# Side-chain changes in a nanobody against a Bacillus DUF192 domain-containing protein

Target, the DUF192 domain-containing protein: MKLLNTANGIVVAERITNAHSFFSRLKGLMFTRAFPAGSALHIQPCRSIHTFFMNYAIDVVFVDSHFEVVAVLENMQPKRVSKVYSEAASAIELPAGTIERTGINPGMILTRIRRGGNDL

Starting nanobody (both chains numbered sequentially): QVQLVESGGGLVQAGDSLRLACAASGITLSTLAVGWFRQAPGKEREYIARIYMVSGNPYYADSVKGRYTISRDNAKNTAYLQMNSLKPEDTANYYCAADREGYFSRRSQYLDYWGQGTQVTVSS

Modelled complex:
Amino acid sequence: MKLLNTANGIVVAERITNAHSFFSRLKGLMFTRAFPAGSALHIQPCRSIHTFFMNYAIDVVFVDSHFEVVAVLENMQPKRVSKVYSEAASAIELPAGTIERTGINPGMILTRIRRGGNDL
Amino acid sequence: QVQLVESGGGLVQAGDSLRLACAASGITLSTLAVGWFRQAPGKEREYIARIYMVSGNPYYADSVKGRYTISRDNAKNTAYLQMNSLKPEDTANYYCAADREGYFSRRSQYLDYWGQGTQVTVSS
């Protein structure tokens, strides 16, 4: 699955993967030196993000159930906790700088698209 | 004490232009996003534009796209909203806002700093 900004047609991530458990998120990100380029981590359900176990900054996009952007958190530093975004259904973690590069803003709709027809 | 102050509002005629300014004190805007909102009488507050102060990267809501231009001057700790081809439906109180962490949301409850507003009235 790719992640696309429908407002401008820009690919936000070449690969978006789901994390439905705290342990899955910790294993995938906590022990790495950097967020993998071209990747996104979709955390569902989620209305708040913390970075207490992170060693690098990330970008975070909160979306509602229709993948409409609720909030954008550019360059969220380690050892922080976000506000609770009560309209959010999930969060998307991205490499730092992705929001600015891809033009993501509140009110835009993101979508997941198949990469080669068999990516289900 | 953090303060955002809007200025540049007034009474103008349809087709006129106005330039609003949002000047900050007690906080440096250069690492933040500044949003512009408007509220017409009896209506909910509407998110209309945002600028990321580092890059100058703008966003416009469809209701104002093509007529409004957002800009910044980090040396003056100020964001600007140039409004052209004004219509009576642009009549509203105009606010600027920012978040203390530099994040951004269109929902007013998530933005920590607000100006008092500047009134724009467009007559026919």

All structures and binding outcomes here came from a model, and none was measured.

## CDR2 and the CDR3 contacts with target residues 70–87

Round 1 tested Y52R+Y110I. Y52, in CDR2, lay against target E74, while Y110, in CDR3, packed on target Y85 and E87 and hydrogen-bonded to K83, S86 and E87. The prediction was a worse binder, so the starting design remained the running best. R52 formed salt bridges with target E74 and E100, but I110 kept only the K83 backbone bond and Y85 packing. The losses at 110 may have outweighed the new charge pairs, although neither change was isolated.

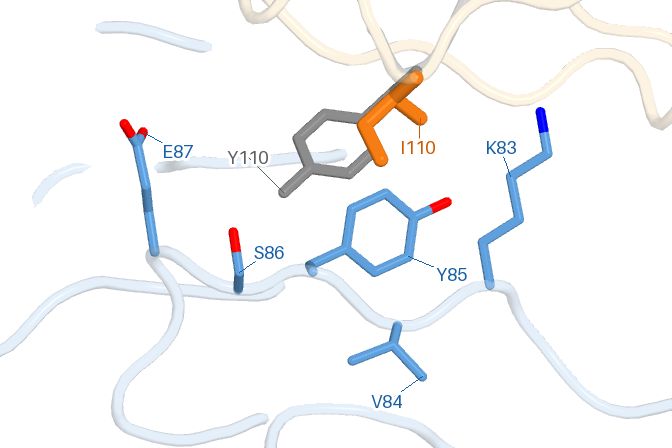
Y110I, with the old side chain gray, the new one orange and target residues K83 to E87 blue. Dashes in these pictures mark polar contacts in a single prediction; a bond that most other predictions lack is treated as absent in the text.

Round 2 introduced D112M, replacing a CDR3 aspartate that formed a salt bridge with target K83. Its predicted binding was judged far worse than that of the running best. The model could not place the variant reliably on the target. Methionine cannot pair with lysine's positive charge, which may explain the loss.

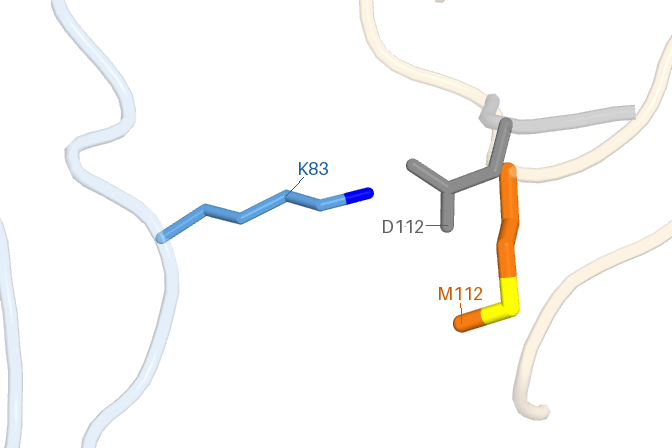
D112M, laid onto the earlier design's pose, with target K83.

Round 3 tested F104K in CDR3, where F104 packed on target P106 and shared a main-chain hydrogen bond with the strand residue V72. This form was predicted to perform far worse than the running best. No dependable binding geometry emerged, possibly because a charged, flexible lysine substitutes poorly for a flat ring against proline.

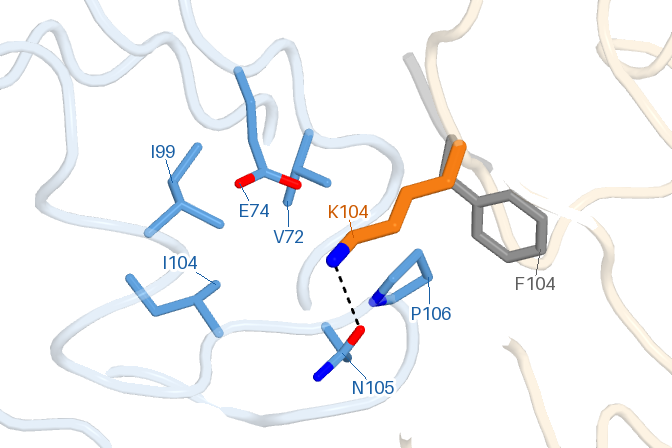
F104K with target V72, E74, I99 and I104 to P106.

Round 4 changed the next residue with S105R. The serine hydrogen-bonded to the backbone of target V70 and sat against A71. The modelled interface was plausibly far less stable, and the change was discarded. The binder's placement became uncertain, perhaps because arginine is too long to fit so close to the target strand.

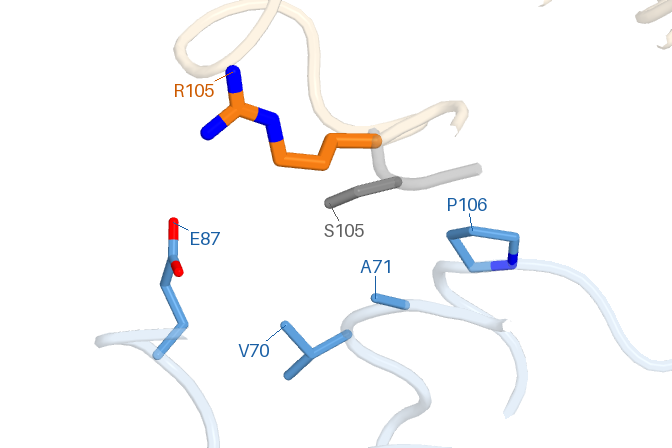
S105R with target V70, A71, E87 and P106.

Round 5 shortened a CDR3 acid with E101D. E101 had formed a salt bridge with target R80. The change improved predicted binding and was carried forward. D101 gave up that bridge and only grazed target K83, while binder Y103 gained packing on M76. The shorter side chain may have let the loop settle more favorably.

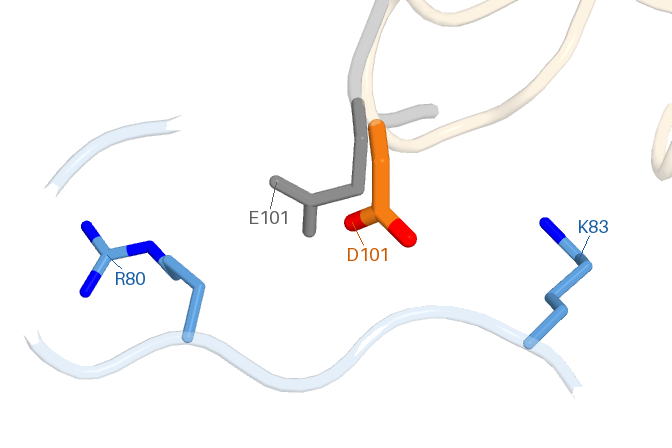
E101D with target R80 and K83.

Round 6 tested R106S in CDR3. R106 formed a salt bridge with target E68 and rested on P106 and G107. According to the model, the change likely enhanced binding, and it joined the running best. S106 still touched target P106, and binder R107 took over the E68 bridge. One arginine may have been enough in this stretch, making the smaller serine an easier fit.

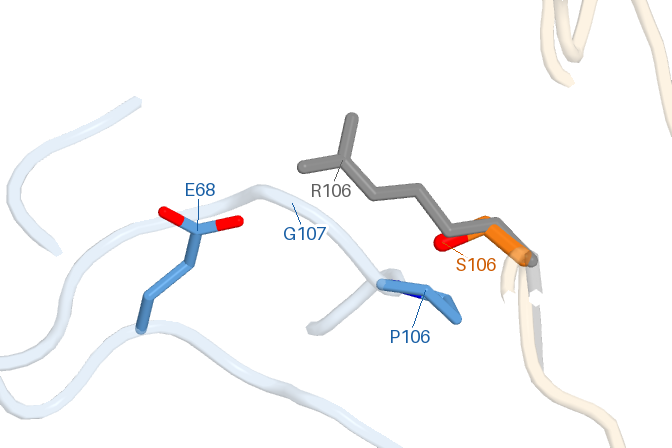
R106S with target E68, P106 and G107.

## The aromatic residues of CDR3

Round 7 removed a hydroxyl with Y103F. Y103 packed on target L73 and M76. The result was a worse predicted binder, which was not kept. F103 touched the same two residues, so the contacts did not explain the decline.

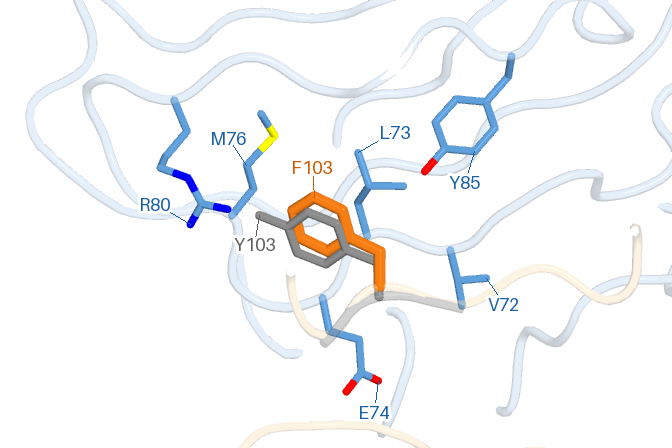
Y103F with target V72 to E74, M76, R80 and Y85.

Round 8 combined Y103F+Y110Q. Y103 again started against target L73 and M76, and Y110 packed on Y85 and hydrogen-bonded to S86 and E87. Scored against the running best, the variant's computed binding was far worse. F103 reached a wider, largely hydrophobic patch including target V60, F62 and Y85, while Q110 kept Y85 and S86 and bonded to the K83 backbone but lost E87. The drop exceeded that for Y103F alone, suggesting that glutamine added a cost of its own.

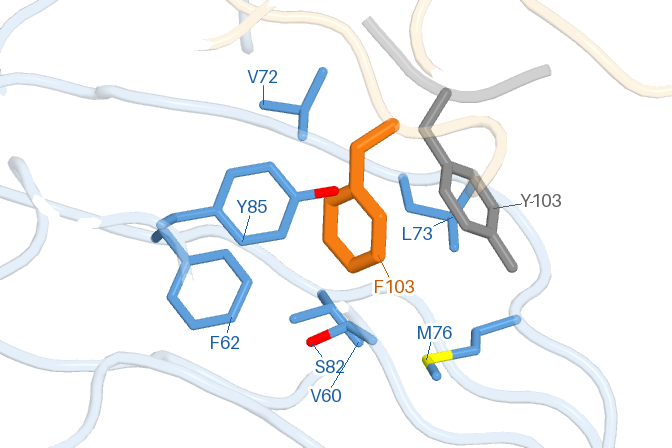
Y103F with target V60, F62, V72, L73, M76, S82 and Y85.

Round 9 added a hydroxyl with F104Y, at the residue that contacted target V72 and P106. The F104Y form performed far worse than the running best in the prediction. Both contacts survived, leaving the loss unexplained by them. Since lysine also fared badly here, the site may not tolerate a polar tip.

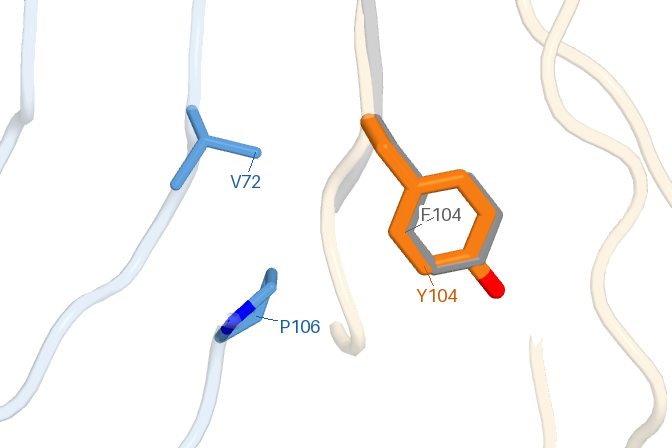
F104Y with target V72 and P106.

Round 10 tested Y110F, altering the ring that lay on target Y85 and hydrogen-bonded to S86 and E87. The modelled interface was plausibly as stable as before, and tyrosine was retained. F110 lost the hydrogen bonds but packed on target V70, Y85 and E87. Ring packing therefore appeared able to make up for the missing polar contacts.

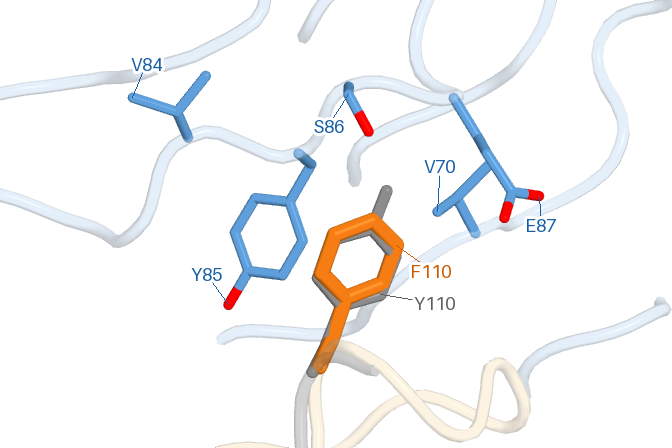
Y110F with target V70 and V84 to E87.

## CDR2 and the C-terminal half of CDR3

Round 11 introduced Y52N+R107L. Y52 packed on and hydrogen-bonded to target E74, while R107 formed salt bridges with E68 and E87 and touched V70. Together the changes improved predicted binding, and both entered the running best. N52 hydrogen-bonded to the target's helical residue E100, and L107 packed on E87 without either bridge. Binder R50 gained a salt bridge with E74, and S55 and N57 engaged E100. Removing the bulky tyrosine may have let CDR2 meet both acids more closely, but the gain could not be assigned to either change.

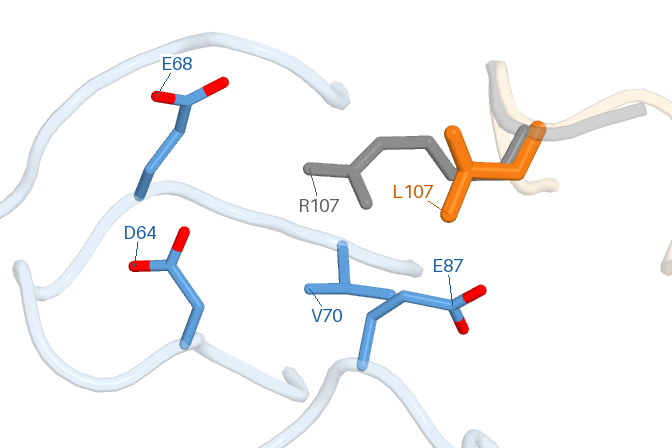
R107L with target D64, E68, V70 and E87.

Round 12 enlarged a CDR2 ring with Y59W. Y59 rested on target N105 and M108. The model indicated that this likely had no effect on binding, and Y59 stayed. W59 kept N105 but lost M108, and framework Y47 gained packing on N105. The larger ring seemed to redistribute contacts without net benefit.

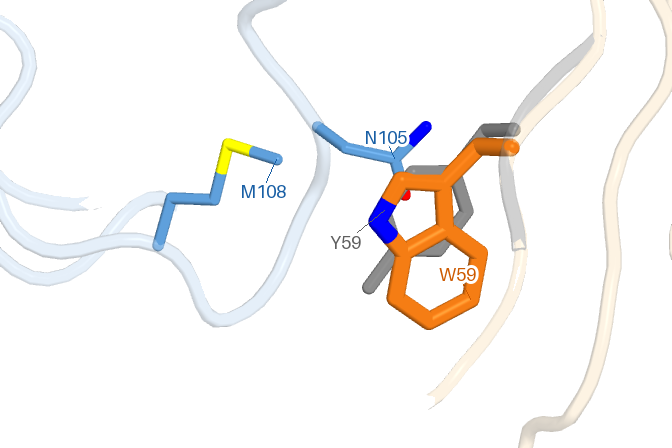
Y59W with target N105 and M108.

Round 13 tested R50V+Y110L. R50, in CDR2, paired with target E74 and hydrogen-bonded to N105. Y110 packed on target K83, Y85 and E87 and hydrogen-bonded to S86 and E87. The prediction was a far worse binder, for which no reliable arrangement on the target was found. Replacing both with aliphatic side chains probably weakened two separate parts of the interface, though their shares are unknown.

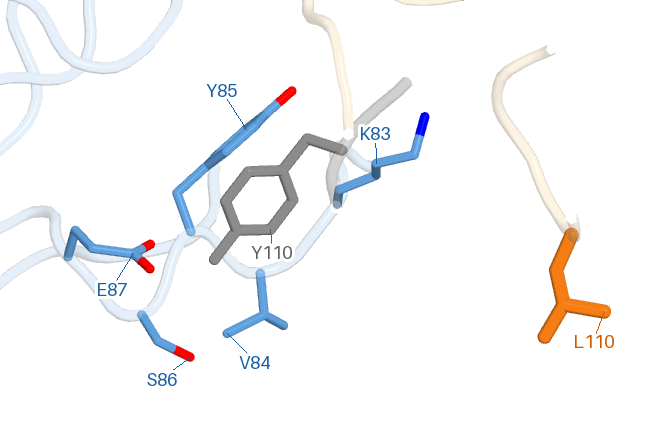
Y110L, laid onto the earlier design's pose, with target K83 to E87.

Round 14 tested N57S in CDR2, where N57 lay against target E100. Its computed binding was judged equivalent to that of the running best, which kept N57. S57 preserved the packing and added a hydrogen bond to E100. That bond may have added little because binder N52 and S55 already served the same glutamate.

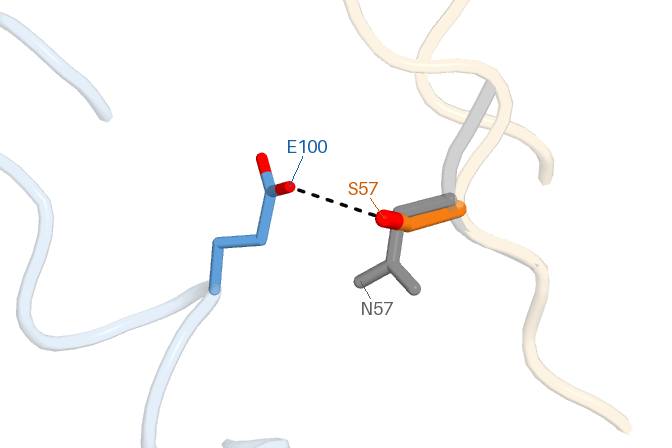
N57S with target E100.

Round 15 introduced D112Q at the aspartate paired with target K83. This form was predicted to perform far worse than the running best. Q112 made no persistent contact with the target. Neutral side chains, both polar and nonpolar, had now proved very costly here, which pointed to a need for the negative charge.

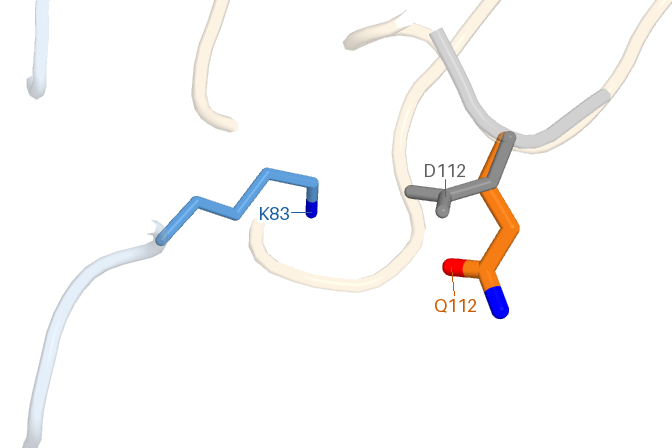
D112Q with target K83.

Round 16 tested Y110T, replacing the ring that spanned target K83, Y85, S86 and E87. The predicted interface was plausibly less stable, and the change was not kept. T110 held only a backbone bond to K83 and packing on Y85, and binder Q109 lost its hydrogen bond to E87. Threonine was probably too small to cover this loop as tyrosine or phenylalanine did.

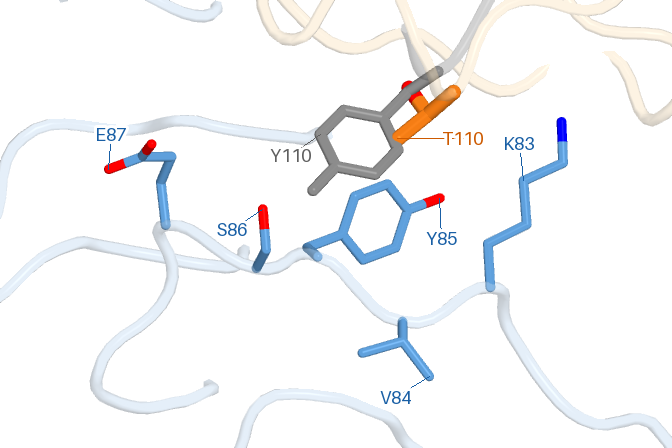
Y110T with target K83 to E87.

## The interface as a whole

The best design overall carried Y52N+E101D+R106S+L107 in place of the starting Y52, E101, R106 and R107. It had a confidently modelled interface and was predicted to bind far better than the starting nanobody.

Final sequence: QVQLVESGGGLVQAGDSLRLACAASGITLSTLAVGWFRQAPGKEREYIARINMVSGNPYYADSVKGRYTISRDNAKNTAYLQMNSLKPEDTANYYCAADRDGYFSSLSQYLDYWGQGTQVTVSS

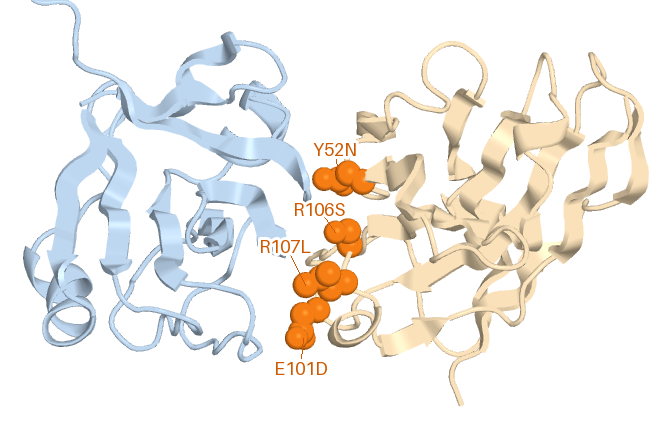
The final complex, with the target pale blue, the binder pale orange and side chains that differ from the start as orange spheres.

The predictions favored a CDR3 with tyrosine at 103 against target L73 and M76, phenylalanine at 104 against V72 and P106, and a small serine at 105 beside V70 and A71. They also favored an aromatic ring at 110 over target Y85 and aspartate at 112 opposite K83. In CDR2, the preferred arrangement had R50 meeting target E74 and N105, with small polar residues around E100, although R50 and N52 were never tested singly. Binder positions 57 and 59 tolerated the conservative changes tried.

The predictions argued against neutralizing 112, enlarging 105 to arginine, removing the ring at 110, or exchanging tyrosine and phenylalanine at 103 or 104. Salt bridges were not equally valuable: the one from D112 to target K83 appeared critical, whereas predicted binding improved in designs that gave up those to target R80, E68 and E87.